# Antibody Fv variants against the type III secretion system chaperone SpaK of Pararobbsia

Target sequence: MHVDVVALLEEGLRMVGRESLISPGLEAHSTIALDFNDSASIMIDQIDGDIWFSATLEITDERWESAALAILECVSEQSEYIASRAPSIFKRPGLVDLYALVSENFLGDAEAFLSALEGFQARVHQLFEVIA

Starting heavy and light chains, each numbered sequentially: VH: DVQLQESGPSLVKPSQTLSLTCSVTGDSIKGKLLSWIRKFPGNRLEYMGYVLSVHLEFYNPSLKSRISITRDTSKNQYYLDLNSVTTEDTATYYCANLARAYWGQGTLVTVSA VL: DIVLTQSPATLSVTPGNSVSLSCRASQSVSDSLHWYQQKSHESPRLLIKYATQSMSGIPSRFSGSGSGTDFTLSINSVETEDFGMYFCQQRYDENFTFGGGTKLEIK

The predicted pose of the binder on its target:
Amino acid sequence: MHVDVVALLEEGLRMVGRESLISPGLEAHSTIALDFNDSASIMIDQIDGDIWFSATLEITDERWESAALAILECVSEQSEYIASRAPSIFKRPGLVDLYALVSENFLGDAEAFLSALEGFQARVHQLFEVIA
Amino acid sequence: DVQLQESGPSLVKPSQTLSLTCSVTGDSIKGKLLSWIRKFPGNRLEYMGYVLSVHLEFYNPSLKSRISITRDTSKNQYYLDLNSVTTEDTATYYCANLARAYWGQGTLVTVSA
Amino acid sequence: DIVLTQSPATLSVTPGNSVSLSCRASQSVSDSLHWYQQKSHESPRLLIKYATQSMSGIPSRFSGSGSGTDFTLSINSVETEDFGMYFCQQRYDENFTFGGGTKLEIK
């Protein structure tokens, strides 16, 4: 089944009065970047029919070590919109990546999609605060 | 069929907090957008705000420091708290999912000494 | 805040005639303008979403037009059940403001 992620996003943002965030000319097969306030950008990708949310945050190796338990607690919390129940976390030099495969149950209508997107943004913000 | 029903006191004294409940049947409120709207005497409608989650919400700037919209998914309920009411807060209060066009029947709250 | 000005405030009409209700926005709201009907002792009923899209179950005599700042709700051949209040609402920004309303009453 083909998911029109641009249509879902557009309809979802219009539901909350934020359609001005939508860039003209968005295409379903391109990475979509959304900026929420001062938090990290949320990336939306469609790969072989799967919809992925991701974000990248800056973190020092020192902070990574000192906040390790708080980071684990943050990423271990489960969310229904994530197909694997919890996000994947990948550490790189100076960076940490958060990934979530969006459950099909949240791709059926714009309200569900918006709630999934908000849930991921909330998790990214939570991680941002933990590592700040 | 999804049904929304407002409940709470019909009379509140000035300076008190107005607290209302929106009970939802027929669907889970988890992940759903909820608005509060009020209608003043004289048929003027005012949008009060919406909530989807802790991080995606809006409150009308005219009510900014006085309003709180919360929810309890285990009870399938939303709540409106409006602090420090005056007689100008006398209105019929509605809860609504505007995206799906579901409205409660409304509840009249009178603010009077 | 985006202000919506509805006119006329009251519209008296003989059943069978057609009417147009106006809603003007203080700034562009694109097509994010919605029309409601509210009868006495009832909750608002959404008639038209996104300026022109009729909701399921709404009689075909109701139609919406406009974009940007000027919007119209048209009622062809008004019926007695159509009398009541009509409101426009914008959802372009987060403060989903309403117009002041037009009362449709029997002449």
């Amino acid at each position: 089944m083909h998911v029109d992620v641009v249509a879902l996003l557009e309809e979802g943002l219009r539901m909350v009065g934020r359609e001005s965030l939508i860039s003209p000319g968005l295409e379903a097969h391109s990475t979509i970047a959304l900026d929420f306030n001062d938090s990290a950008s949320i990336m939306i990708d469609q790969i072989d029919g799967d919809i992925w949310f991701s974000a990248t945050l800056e973190i020092t190796d020192e902070r990574w070590e000192s906040a390790a338990l708080a980071i684990l607690e943050c990423v271990s919390e489960q969310s229904e919109y994530i197909a694997s129940r919890a996000p994947s976390i990948f550490k790189r030099p100076g960076l940490v990546d958060l990934y979530a495969l969006v459950s099909e149950n949240f791709l059926g209508d714009a309200e569900a999609f918006l709630s999934a997107l908000e849930g991921f943004q909330a998790r990214v913000h939570q991680l941002f605060e933990v590592i700040a | 069929d999804v049904q929304l029903q407002e409940s709470g006191p019909s009379l509140v004294k000035p300076s008190q907090t107005l607290s209302l409940t929106c009970s939802v049947t027929g669907d889970s409120i988890k992940g759903k957008l909820l608005s509060w709207i009020r209608k003043f005497p004289g048929n003027r409608l005012e949008y009060m705000g919406y909530v989807l989650s802790v991080h995606l919400e809006f409150y009308n700037p005219s009510l900014k420091s006085r309003i709180s919209i919360t929810r309890d998914t285990s009870k399938n309920q939303y709540y409106l708290d409006l602090n420090s009411v005056t007689t100008e807060d006398t209105a019929t209060y509605y809860c609504a999912n505007l995206a799906r066009a579901y409205w409660g029947q409304g509840t009249l709250v009178t603010v009077s000494a | 805040d985006i202000v919506l000005t509805q006119s006329p405030a009251t519209l008296s009409v003989t059943p069978g005639n057609s009417v147009s209700l106006s809603c003007r926005a203080s700034q562009s709201v694109s097509d994010s303008l919605h029309w409601y009907q509210q009868k006495s002792h009832e909750s608002p009923r959404l008639l038209i979403k996104y300026a022109t899209q009729s909701m399921s179950g709404i009689p075909s005599r109701f139609s919406g037009s406009g974009s940007g700042t000027d919007f119209t709700l048209s009622i062809n051949s008004v019926e007695t059940e159509d009398f009541g209040m009509y409101f426009c609402q914008q959802r372009y920004d987060e403060n989903f403001t309403f117009g002041g309303g037009t009362k449709l009453e029997i002449k």

All structures, and all verdicts on whether binding rose, fell or held, were computed rather than measured.

## Round 1

When histidine in place of heavy Lys32, arginine in place of heavy Ser53, tyrosine in place of heavy Leu56 and serine in place of light Phe96 were introduced into the template (the best design so far), predicted binding weakened sharply. No reliable complex emerged. The original residues had, respectively, rested against target Glu111, hydrogen-bonded to Glu118, covered Leu114 and Glu118, and lain over Val16 and Gly17.

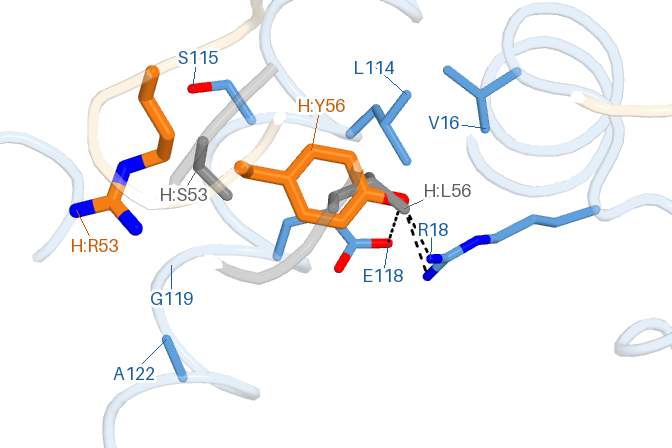
Tyrosine for heavy Leu56 and arginine for heavy Ser53 near target Leu114, Ser115 and Glu118, with old side chains gray, new ones orange and target residues blue. The close-ups each come from a single predicted structure, whose polar contacts are dashed; the text goes by what most predictions agree on, which may be fewer bonds.

## Round 2

Glutamate in place of heavy Val54, tyrosine in place of heavy His55, glycine in place of heavy Ala101 and glutamate in place of light Asp93 were together judged unfavorable for predicted binding. The CDR-H2 tyrosine extended histidine's contact with target Ala122 to His125; the other positions scarcely engaged the target. Elsewhere, light Ser32 lost its hydrogen bonds to target Arg14 and Glu19, possibly outweighing that gain.

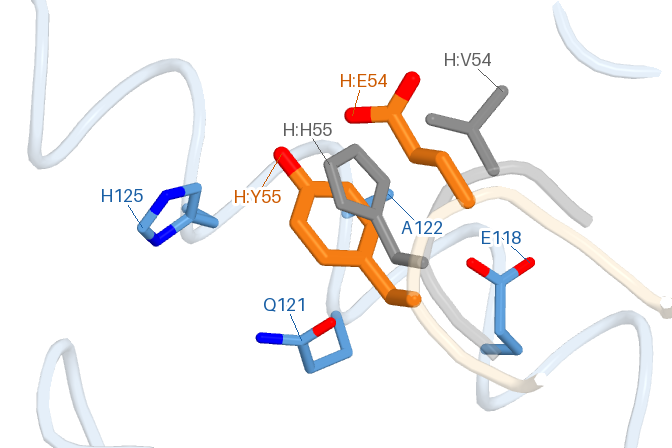
Tyrosine for heavy His55 and glutamate for heavy Val54 near target Ala122 and His125.

## Round 3

The variant with lysine in place of heavy Leu33 and asparagine in place of light Tyr92 was expected to lose much affinity. Its binding mode was unresolved. Leu33, in CDR-H1, had nestled against target Met15, and Tyr92, in CDR-L3, against target Glu19. A charge beside methionine may have been costly, although the lysine was not tested alone.

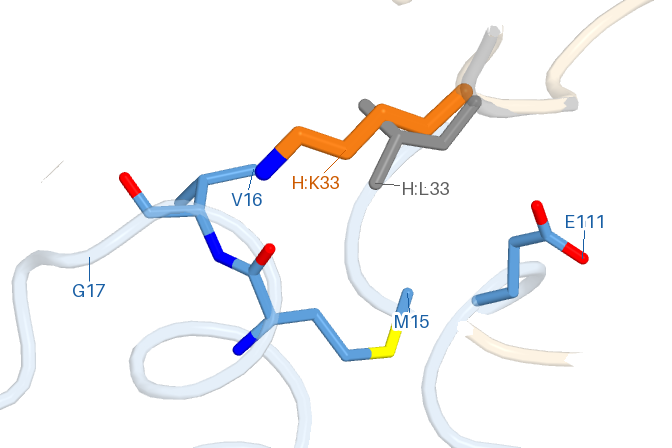
Lysine for heavy Leu33, overlaid on the template's pose, near target Met15, Val16 and Glu111.

## Round 4

With tryptophan in place of heavy Tyr50, leucine in place of heavy Ser53, serine in place of heavy Arg100 and tyrosine in place of light Phe96, modelled affinity probably sank far below the template's. The complex could not be placed reliably. The mutations removed Tyr50's hydroxyl, which bonded to the target Val16 backbone, Ser53's hydroxyl, and the CDR-H3 charge that paired with target Asp109 and Glu111.

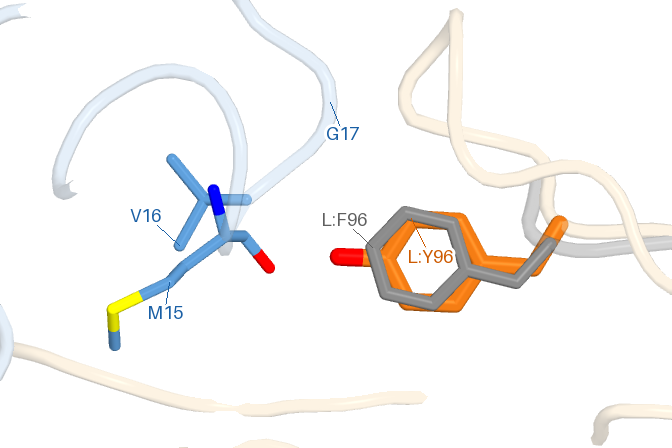
Tyrosine for light Phe96, overlaid on the template's pose, near target Val16 and Gly17.

## Round 5

When asparagine in place of heavy Leu33 and glutamine in place of heavy Ser53 were introduced, predicted binding fell steeply. No dependable structure resulted. The likely liabilities were a polar amide against target Met15 and a longer side chain where serine had bonded to target Glu118.

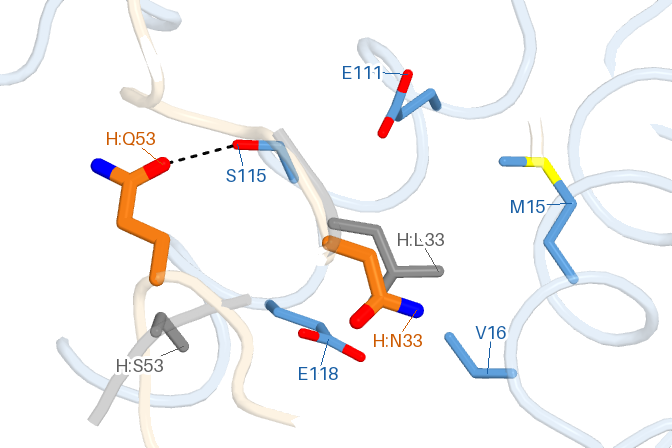
Asparagine for heavy Leu33 and glutamine for heavy Ser53 near target Met15 and Glu118.

## Round 6

Arginine in place of heavy His55 with methionine in place of light Phe96 counted as a loss for predicted binding. Arginine traded contact with target Ala122 for hydrogen bonds to Gln121 and His125. Methionine kept target Val16 but lost Gly17, suggesting that a flat ring covered this patch better than a flexible chain.

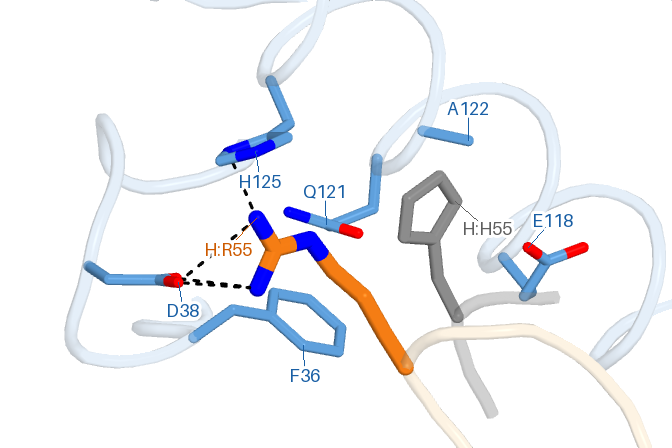
Arginine for heavy His55 near target Gln121, Ala122 and His125.

## Round 7

The variant with threonine in place of light Ser32 and leucine in place of light Tyr92 was predicted to lose considerable affinity. Serine, in CDR-L1, had hydrogen-bonded to target Arg14 and Glu19; threonine only grazed Arg14, perhaps hindered by its extra methyl group. Leucine retained little of tyrosine's contact with target Glu19.

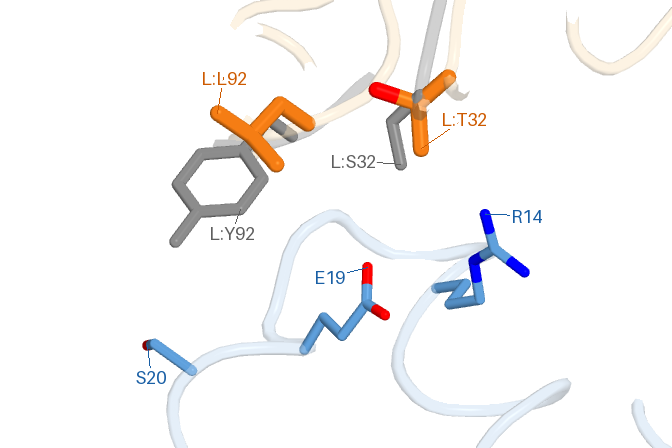
Leucine for light Tyr92 and threonine for light Ser32 near target Arg14 and Glu19.

## Round 8

With aspartate in place of heavy Gly31, glycine in place of light Asp31, aspartate in place of light Ser32 and asparagine in place of light Tyr50, computed affinity probably dropped far below the template's. No trustworthy complex was obtained. The replaced light residues had surrounded target Arg14 with a salt bridge, a hydrogen bond and an aromatic ring. The new light aspartate also risked repelling target Glu19.

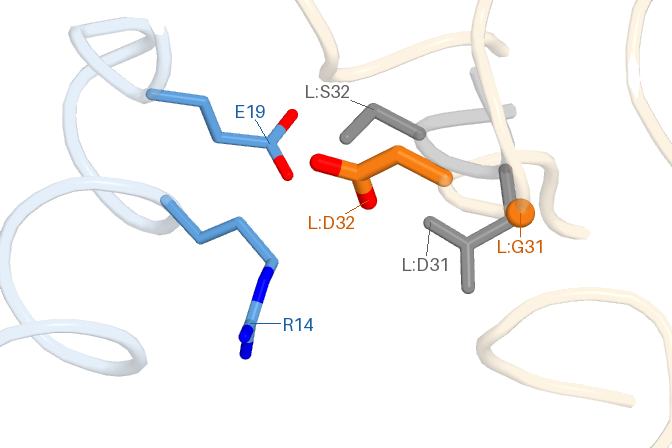
Aspartate for light Ser32 and glycine for light Asp31 near target Arg14 and Glu19.

## Round 9

When asparagine in place of heavy Gly31 and arginine in place of light Ser30 were introduced, predicted binding improved. Both CDR1 positions had only brushed the target. Asparagine now lay against target Ser115 and hydrogen-bonded to it, while arginine formed a salt bridge with target Glu19. The pair apparently added interactions without sacrificing any, and this variant became the template.

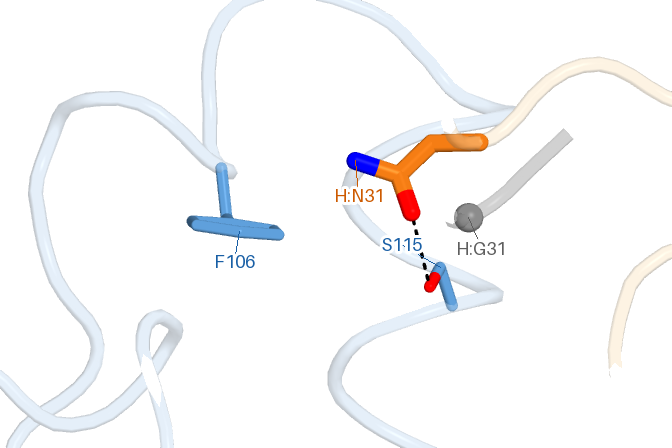
Asparagine for heavy Gly31 near target Phe106 and Ser115.

## Round 10

Tyrosine in place of heavy Leu56 with histidine in place of light Tyr92 was judged neutral for predicted binding. Tyrosine preserved contact with target Leu114 and Glu118, reached Arg18 and hydrogen-bonded to Gln121. Histidine added a hydrogen bond to target Glu19, but light Arg30 exchanged its salt bridge there for a bond to the backbone. Gains and losses seemingly cancelled, and the template was kept.

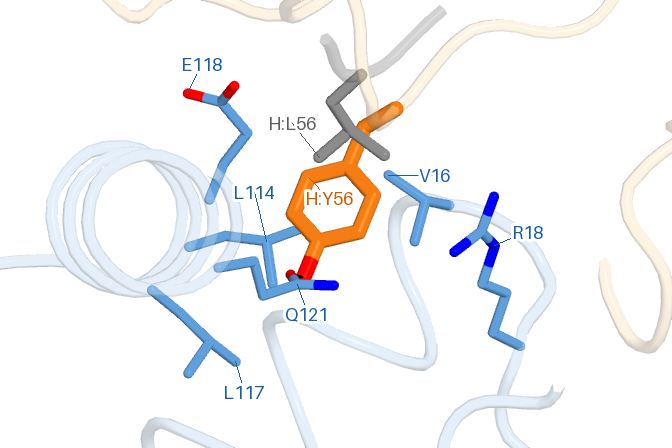
Tyrosine for heavy Leu56 near target Arg18, Leu114, Glu118 and Gln121.

## Round 11

The variant with tyrosine in place of heavy Leu33, aspartate in place of heavy Leu56, serine in place of light Asp93 and methionine in place of light Phe96 was expected to lose substantial affinity. Tyrosine reached target Leu114 but gave up Met15. Aspartate paired with target Arg18, yet sat near the like-charged Glu118. Serine changed little, methionine again missed target Gly17, and heavy Tyr50 lost its hydrogen bond. Poorer packing and repulsion may both have contributed.

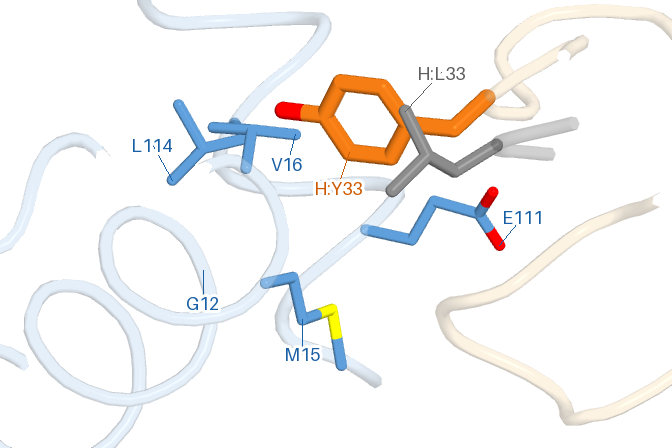
Tyrosine for heavy Leu33 near target Met15, Val16 and Leu114.

## Round 12

With isoleucine in place of heavy Leu33, asparagine in place of heavy Tyr50, asparagine in place of heavy Ser53 and glycine in place of light Arg91, modelled affinity probably rose above the template's. Isoleucine kept target Met15 and the backbone hydrogen bond to Glu111, and packed against that glutamate too. Heavy Asn53 bonded to target Ser115 instead of Glu118, which the heavy Leu56 backbone now engaged. Heavy Asn50 abandoned target Val16, while light position 91 stayed marginal. No mutation could be credited alone, and all were carried forward.

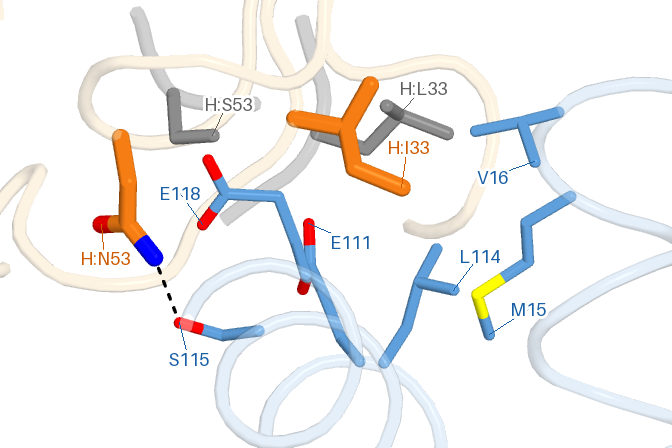
Isoleucine for heavy Leu33 and asparagine for heavy Ser53 near target Met15, Glu111 and Ser115.

## Round 13

When tryptophan in place of heavy Leu34, tyrosine in place of heavy Asn50, aspartate in place of heavy His55 and glycine in place of heavy Leu56 were introduced, predicted binding strengthened. The restored tyrosine and heavy Ile33 both met target Val16. Heavy position 34 made no lasting contact, while positions 55 and 56 released target Leu114, Glu118 and Ala122. Better coverage of Val16 may have helped, but the contacts did not fully explain the gain. This variant became the template.

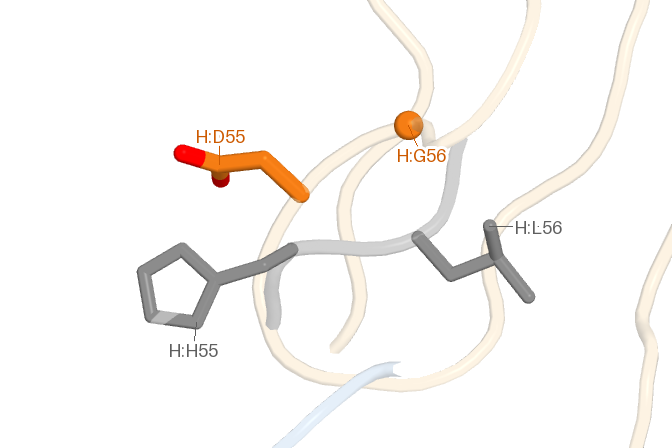
Glycine for heavy Leu56 and aspartate for heavy His55, with the earlier binder overlaid on the new pose and no target residue near enough to draw.

## Round 14

Tyrosine in place of heavy Glu57, lysine in place of light Arg30, tyrosine in place of light Ser32 and histidine in place of light Tyr92 amounted to a setback for predicted binding. Removing Glu57 relieved a like-charge approach to target Glu118. Light Tyr32 still bonded to target Glu19, but no longer to Arg14. Lysine and histidine both let go of target Glu19, and light Asp31 lost its salt bridge to target Arg14. The lost ion pairs probably dominated.

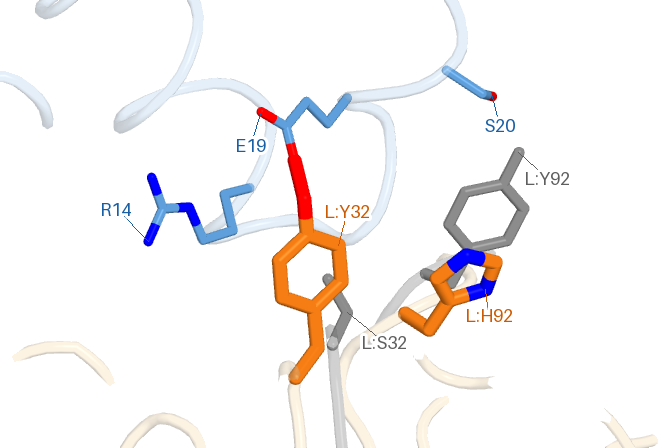
Tyrosine for light Ser32 and histidine for light Tyr92 near target Arg14 and Glu19.

## Round 15

The variant with serine in place of heavy Asn53 and serine in place of light Asp31 was predicted to lose much of its affinity. Its placement was uncertain. Asparagine had bonded to target Ser115, and aspartate had paired with target Arg14. Since earlier templates tolerated heavy Ser53, the missing aspartate was the likelier cause.

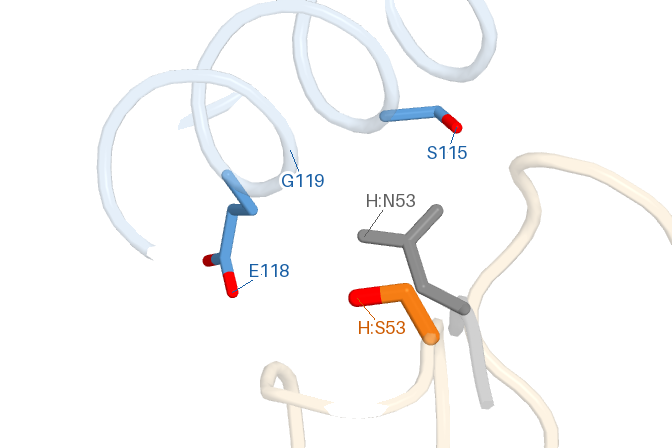
Serine for heavy Asn53, overlaid on the template's pose, near target Ser115 and Glu118.

## The final design and the target's preferences

The best design came from round 13: VH: DVQLQESGPSLVKPSQTLSLTCSVTGDSIKNKIWSWIRKFPGNRLEYMGYVLNVDGEFYNPSLKSRISITRDTSKNQYYLDLNSVTTEDTATYYCANLARAYWGQGTLVTVSA VL: DIVLTQSPATLSVTPGNSVSLSCRASQSVRDSLHWYQQKSHESPRLLIKYATQSMSGIPSRFSGSGSGTDFTLSINSVETEDFGMYFCQQGYDENFTFGGGTKLEIK

It had a confidently modelled interface and was predicted to bind far better than the starting antibody. Its mutations were heavy Asn31, Ile33, Trp34, Asn53, Asp55 and Gly56, and light Arg30 and Gly91.

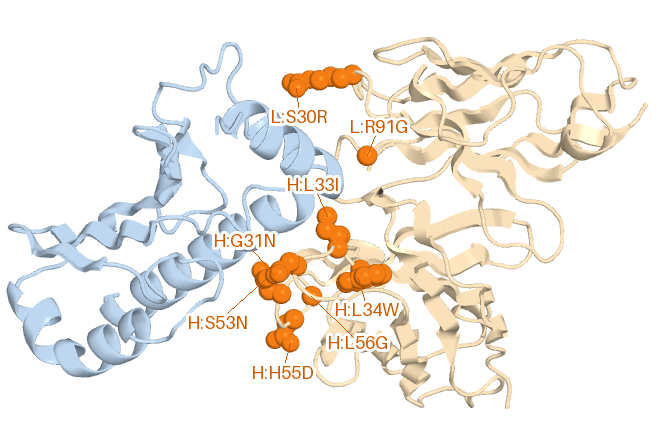
The final complex, with the target pale blue, the binder pale orange and side chains differing from the start as orange spheres.

Although mutations were always tested in combination, the predictions favored a nonpolar core flanked by complementary charges. The helical target residues Met15, Val16 and Leu114 were best served by aliphatic side chains at heavy Ile33, Leu52 and Ala99 and by rings at heavy Tyr50 and light Phe96.

Around target Arg14, Arg18 and Glu19, the predictions favored acidic light Asp31 and Glu94, basic light Arg30, a small hydroxyl at light Ser32 and aromatic light Tyr50 and Tyr92. Target Asp109 and Glu111 paired with heavy Arg100, and target Glu80 with heavy Lys30. Short amides suited target Ser115 (heavy Asn31 and Asn53) and Glu111 (heavy Asn97).

Variants with lysine, asparagine or tyrosine at heavy position 33, or with replacements for light Asp31, Ser32 or Phe96, all fared worse and appeared best avoided. Reaching toward target Gln121 and His125 brought no net predicted benefit.